Client: How does a minibinder grip a site that mixes an exposed strand edge, charged and polar side chains, and a few greasy ones? The target is a carrier domain-containing protein from Burkholderiales, possibly just one domain of it.

The target sequence is: MTKEDAVISLLEQFLREEANSHVRELLLGAVSAHGVNPATAQQKFEFNRFEVTLDFLGDIALIEDVLDPTESGEVQLQLAEFVNCLSQNSSSDT

The starting binder is: MSEEERIKLENLGLRIERRIEKIRRELERRGIRRSRILMEIEYHPEFDVYTAILYVFYRERGSKKLNEMIEYLVIKWDQLDSPSDRLN

Computed backbone of the complex, before any changes:
Amino acid sequence: MTKEDAVISLLEQFLREEANSHVRELLLGAVSAHGVNPATAQQKFEFNRFEVTLDFLGDIALIEDVLDPTESGEVQLQLAEFVNCLSQNSSSDT
Amino acid sequence: MSEEERIKLENLGLRIERRIEKIRRELERRGIRRSRILMEIEYHPEFDVYTAILYVFYRERGSKKLNEMIEYLVIKWDQLDSPSDRLN
Repeated sequence: MTKEDAVISLLEQFLREEANSHVRELLLGAVSAHGVNPATAQQKFEFNRFEVTLDFLGDIALIEDVLDPTESGEVQLQLAEFVNCLSQNSSSDT
Repeated sequence: MSEEERIKLENLGLRIERRIEKIRRELERRGIRRSRILMEIEYHPEFDVYTAILYVFYRERGSKKLNEMIEYLVIKWDQLDSPSDRLN
């Protein structure tokens, strides 16, 4: 399995398992609020299995699977790509 | 209040306390001795979720600039059976 395959799989797991309408609204709201008041450099979200860091200085999103401490247990993508994924996908209920 | 509810509320508090301790240790490692943490907690019944928002204000050593870091804990009620992390 390539790094690109691992990145896609972890992001898809997060979106499927954690990104319901509440989580999606929370994350998208944080990005929108930063656009209005850019004083905050970073916001971190602890969910059930995953942690998400919005690094506004680096313009990236970092997603970590807390069950996997290895490098395969994290994925980094451009913040805009992450926002697009949240906007386009239906979340699972839970 | 049932015993199950009491245990879950205690575990919620423990998770929040553990996160606060992690934040303070990280700031201490960076040489930051003065910080302020404000907390908001909200229950969302349609998702059966507690969201704790930690607003962390601090200044780097030798700087007058006030920095802000925000951490969210989004915790499903049915996952508060244990005081440990969301890992059993």

Consultant: A strand edge offers backbone hydrogen bonds, while the side chains around it need partners of suitable shape and charge. All structures and binding outcomes here are computed predictions, not measurements.

At the start, the binder's third strand pairs with target Lys44 and Glu46 through the backbone of Ile70, Tyr72 and Val74. Binder Arg19 and Arg86 form salt bridges with target Glu46 and Glu51. Each mutant is compared with the parent, the best design so far.

Client: What do F47H and T51L do?

Consultant: They are predicted to be helpful, and both are kept. In a binder loop, Phe47 lies against target Ser21 and His22, whereas histidine keeps only His22. On the second strand, Thr51 merely grazes target His22, but leucine reaches Leu26. Binder His44 gains a hydrogen bond to target His22, and binder Val74 replaces Tyr72 against Leu26. A better fit to this target helix may be the reason, though neither edit is tested alone.

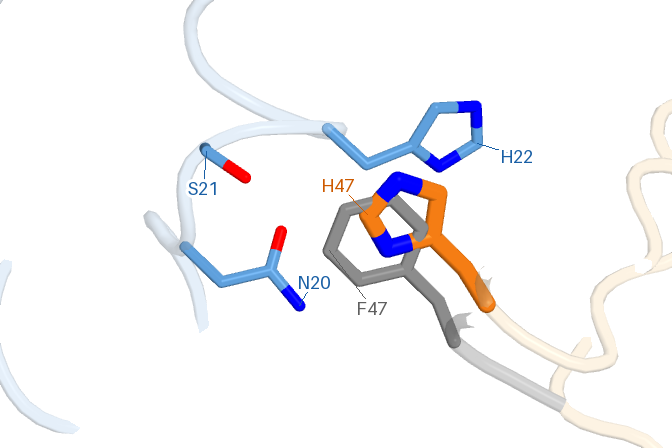
F47H beside target Asn20, Ser21 and His22, with the old side chain gray, the new one orange and target residues blue. These views use one predicted model apiece and draw its polar contacts as dashes; the text follows the consensus of the predictions, so the two can differ.

Client: And Q79D?

Consultant: That ranks worse, so the parent stands. Binder Gln79, in a loop, rests against target Asn48. The shorter, charged aspartate hardly reaches it, which may account for the drop here.

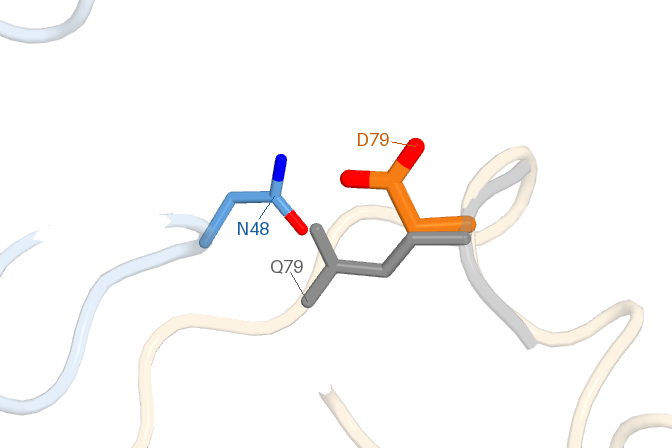
Q79D beside target Asn48.

Client: How does D85P fare?

Consultant: It is a predicted gain and joins the parent. Neither residue at this binder loop position holds a steady target contact, although a salt bridge appears between binder Lys22 and target Glu51. Proline may stiffen the loop, or shedding a negative charge may suit an acidic target.

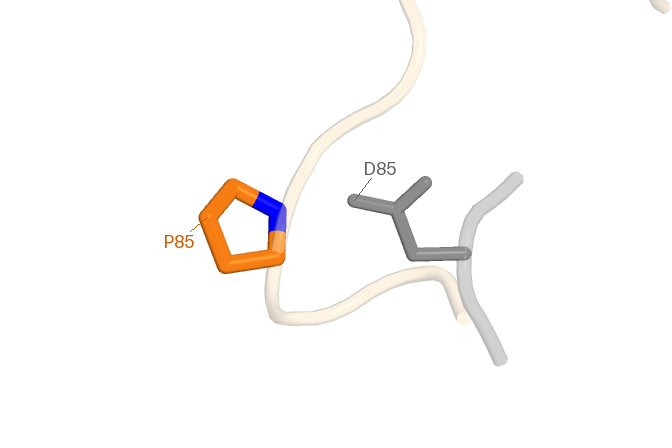
D85P, with the old binder laid onto the new pose and no target residue close enough to draw.

Client: What about V49F with R86F?

Consultant: The pair is predicted to diminish binding and is dropped. Binder strand position 49 touches target His22 with either residue. In the parent, loop residue Arg86 sits near the like charge of target Arg49, while phenylalanine lies against Asn48, Arg49, Val66 and Leu67. But the binder loses its Lys22 salt bridge, His44's packing on His22 and Val74's on Leu26. New contacts in one place may cost others.

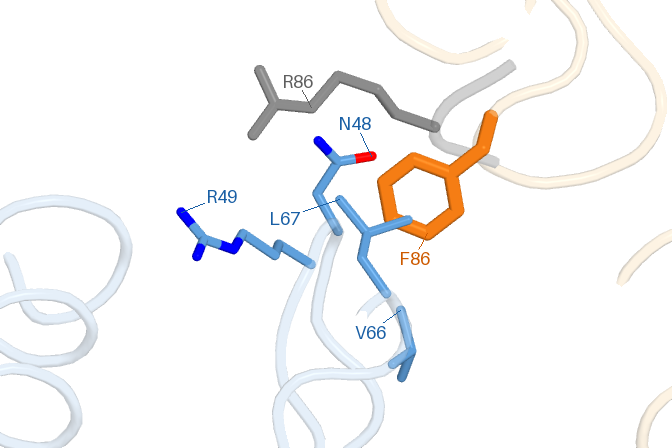
R86F near target Asn48, Arg49, Val66 and Leu67, with the old binder laid onto the new pose.

Client: Suppose we combine E28R, R61P, K76G and Q79D.

Consultant: That mutant is a predicted loss and is set aside. Binder positions 28, in the helix, and 61, in a loop, have no steady target contact before or after. Glycine removes Lys76's faint touch on target Asn20 and may loosen the third strand, while Asp79 still meets Asn48. The binder's Lys22 salt bridge and His44 hydrogen bond disappear, but no single edit can be blamed.

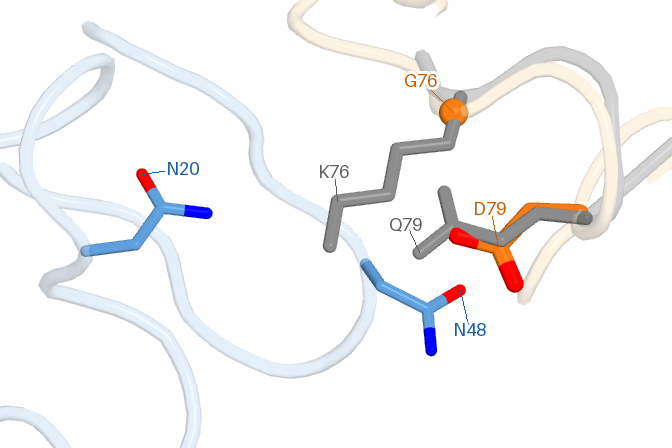
Q79D and K76G with target Asn20 and Asn48.

Client: What happens with E68L and L73F?

Consultant: They are predicted to be severely damaging, and the parent stays. On the binder's third strand, Glu68 hydrogen-bonds to target Thr40 and pairs with the Ala41 backbone, while Leu73 lies against Glu46. The mutant has no reliable modelled placement, so its contacts cannot be read.

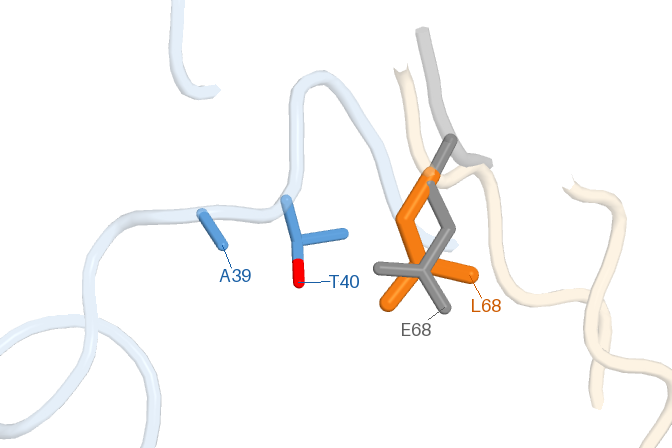
E68L near target Ala39 and Thr40.

Client: And K22V with I70M?

Consultant: This ranks far worse and is discarded. Valine in the binder's helix cannot make Lys22's salt bridge to target Glu51. Met70 keeps isoleucine's backbone pairing and its contacts with target Thr40 and Gln43, yet the hydrogen bonds from binder His44 to His22 and Glu68 to Thr40 vanish. The lost charge, the more flexible methionine, or both could be responsible.

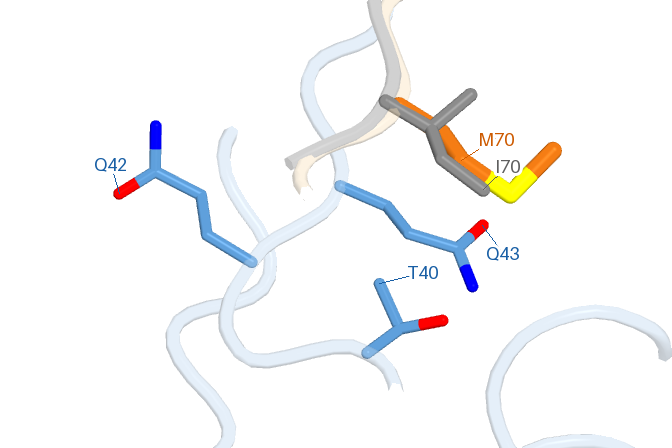
I70M with target Thr40, Gln42 and Gln43.

Client: How about M69G with L73F?

Consultant: A large predicted loss, again without a dependable pose, so neither is kept. In the parent, binder Met69 leans on target Gln42 and Leu73 on Glu46. Glycine could weaken the pairing strand. Both mutants lacking a pose share L73F, which makes the bulky ring a suspect, though it is never isolated.

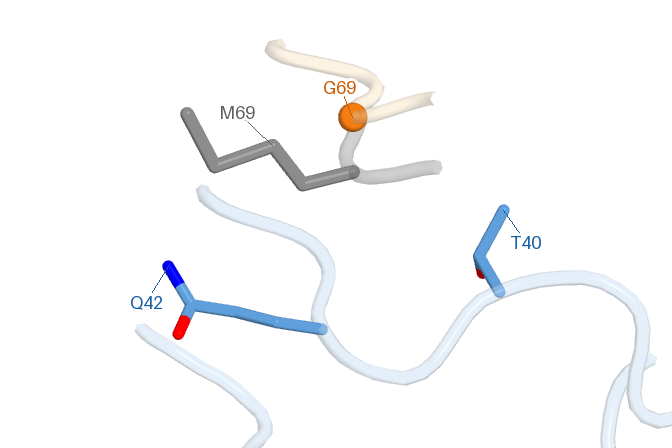
M69G near target Thr40 and Gln42.

Client: What do H44Y and I70T give?

Consultant: They are predicted to be very harmful and are left behind. On the binder's first strand, tyrosine still touches target His22 but lacks histidine's hydrogen bond. The smaller Thr70 loses the packing against target Thr40 and Gln43 and the backbone pairing with Gln42. Binder Val49, Glu68 and Val74 lose contacts too, suggesting that the whole fit slackens.

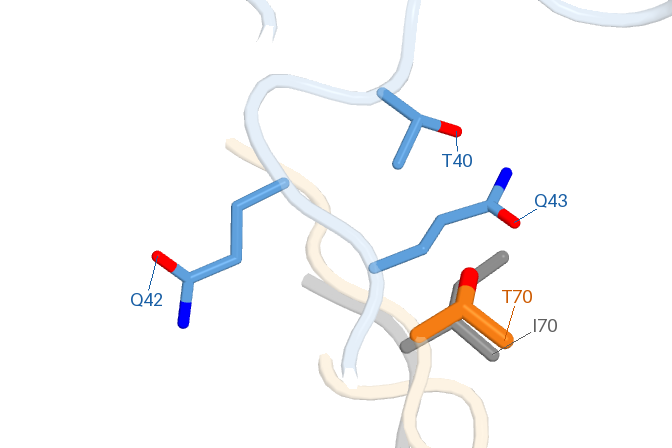
I70T with target Thr40, Gln42 and Gln43.

Client: And I70Q alone?

Consultant: It is predicted to diminish binding sharply, so Ile70 stays. Glutamine preserves the backbone pairing and hydrogen-bonds to target Gln43, but gives up the packing on Thr40 and Gln43. Binder His44, Glu68 and Tyr72 lose side-chain hydrogen bonds as well. Isoleucine's branched, nonpolar shape apparently seats the strand better, even against polar neighbors.

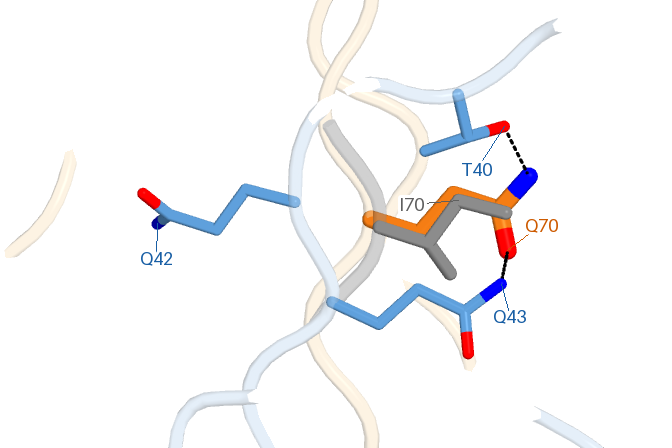
I70Q with target Thr40, Gln42 and Gln43.

Client: What of K76T with Q79D?

Consultant: The mutant ranks worse and is not adopted. Binder Thr76 loses lysine's light contact with target Asn20, and Asp79 only brushes Asn48. Both edits shorten a side chain and make the binder more negative, which may be unwelcome to an acidic target.

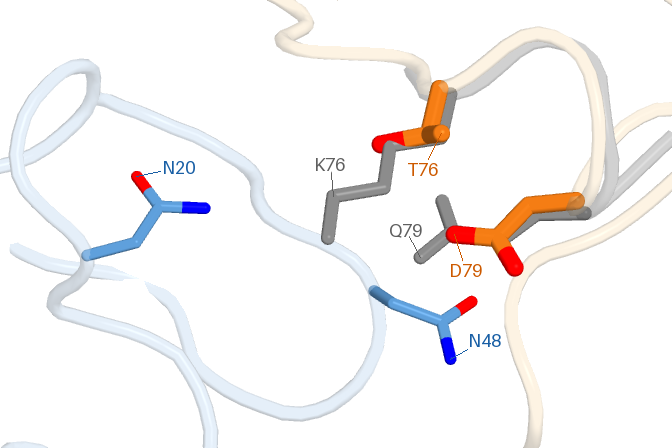
Q79D and K76T with target Asn20 and Asn48.

Client: And R86N with L87Y?

Consultant: These are predicted to be harmless but no improvement, so the parent is unchanged. In the binder's tail, Asn86 removes the like charge near target Arg49 and skims Asn48. Leu87 only grazes Asn48, whereas tyrosine settles on Val66 and Leu67. Covering that greasy patch brings no evident net benefit here.

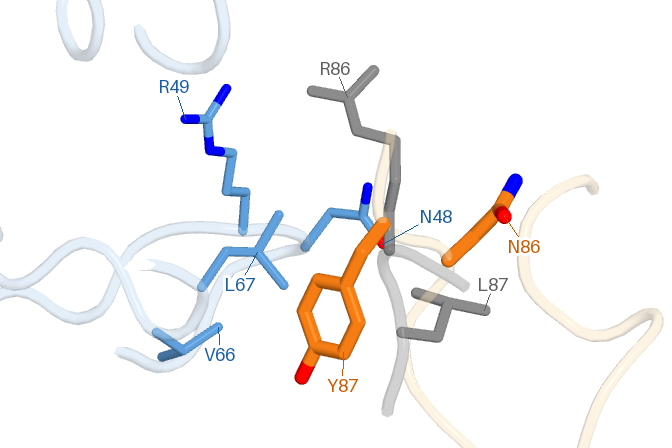
R86N and L87Y near target Asn48, Arg49, Val66 and Leu67, with the old binder laid onto the new pose.

Client: How do E68S and I70S do?

Consultant: They rank far worse and are rejected. Binder Ser68 scarcely reaches target Thr40 and Ala41, and Ser70 retains only the backbone pairing with Lys44. The binder's Lys22 salt bridge and the side-chain hydrogen bonds of His44 and Tyr72 also go. Serines are probably too small to support this end of the strand.

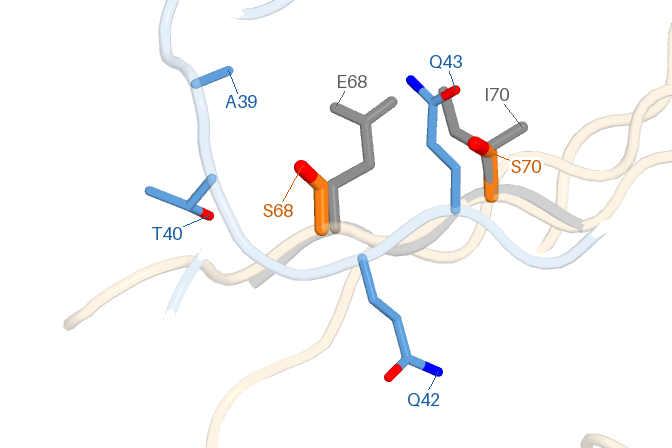
I70S and E68S with target Ala39, Thr40, Gln42 and Gln43.

Client: What about E71Q with Q79D?

Consultant: Together they are predicted to boost binding, and both enter the parent. Binder Gln71 lies against target Lys44 as glutamate does, and Asp79 just brushes Asn48. Binder Pro85 now meets Asn48, while Glu68's pairing with Ala41 and Met69's contact with Gln42 lapse. These contacts do not clearly explain the result. Since Q79D alone ranks worse in an earlier parent, removing Glu71's charge is the likelier help, but that is an inference.

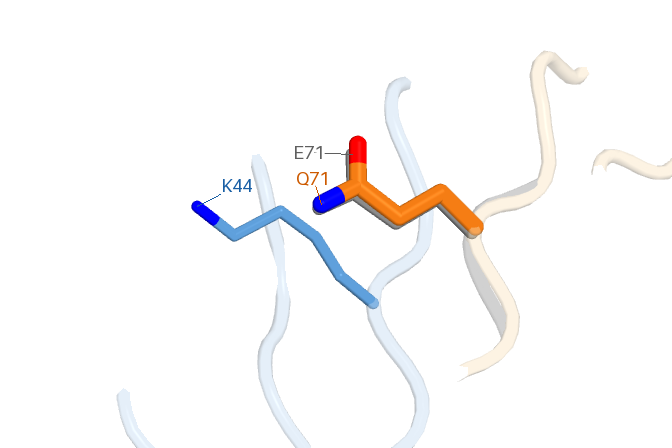
E71Q beside target Lys44.

Client: And H44N, V49M, L51T and E68M together?

Consultant: They are predicted to be advantageous, and all are carried forward. Binder Asn44 keeps the hydrogen bond and packing with target His22, and the longer Met49 reaches Val23 as well as His22. Position 51 returns to threonine, only grazing His22 and Leu26. Met68 trades a hydrogen bond to target Thr40 for packing against it.

Binder His47 gains a hydrogen bond to Ser21, and Lys76 one to the Glu17 backbone. Binder Arg19 no longer crowds the like charge of Lys44, though Ile70 loses its pairing with Gln42. Fuller coverage of the target helix may help, but the credit belongs to the group.

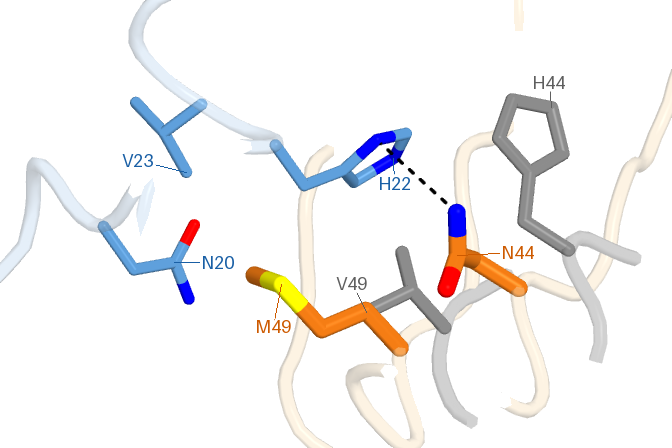
V49M and H44N with target Asn20, His22 and Val23.

Client: What does E10R do?

Consultant: It is predicted to be tolerated, ranking about level with the parent, and is not kept. Neither charge at this binder helix position makes a steady target contact.

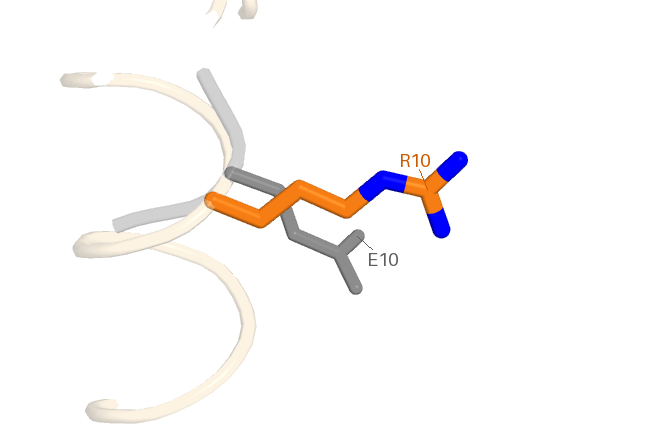
E10R, with no target residue close enough to draw.

Client: Which design comes out best overall?

Consultant: The one carrying H44N, F47H, V49M, E68M, E71Q, Q79D and D85P. It ranks far better than the start, with a confidently predicted interface.

Its sequence is: MSEEERIKLENLGLRIERRIEKIRRELERRGIRRSRILMEIEYNPEHDMYTAILYVFYRERGSKKLNMMIQYLVIKWDDLDSPSPRLN

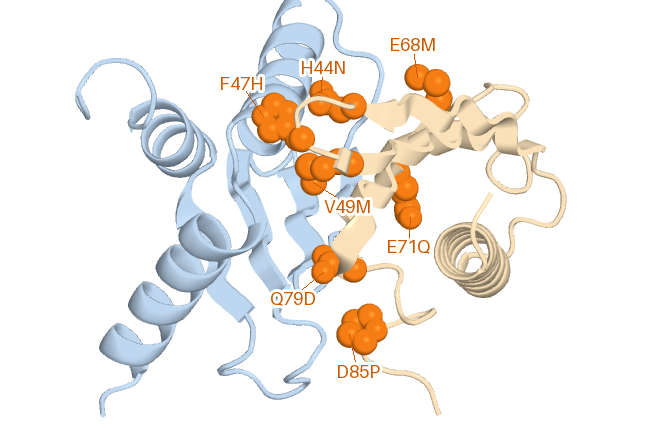
The final complex, with the target pale blue, the binder pale orange and side chains that differ from the start as orange spheres.

Client: So what does this target want from a binder?

Consultant: The predictions favor a strand paired with target Lys44 and Glu46 through binder Ile70, Tyr72 and Val74. They favor branched, nonpolar isoleucine at 70, with Tyr72 against target Gln43 and Phe45, and Val74 against Leu26 and Phe47. Along that strand, the best design has a long side chain at 68, neutral glutamine at 71 and leucine at 73.

Around target His22, they favor compact hydrogen-bonding residues at binder 44 and 47 and a flexible nonpolar one at 49, although these choices arrive in combinations. Binder Arg19 supplies positive charge for target Glu46 and Glu51, and Arg15, Asp79 and proline at 85 surround target Asn48.

They disfavor small or polar replacements for binder Ile70. Mutants containing methionine at 70, glycine in the pairing strand or phenylalanine at 73 also fare poorly, though always alongside other edits. Aromatic side chains reaching target Val66 and Leu67 show no predicted advantage.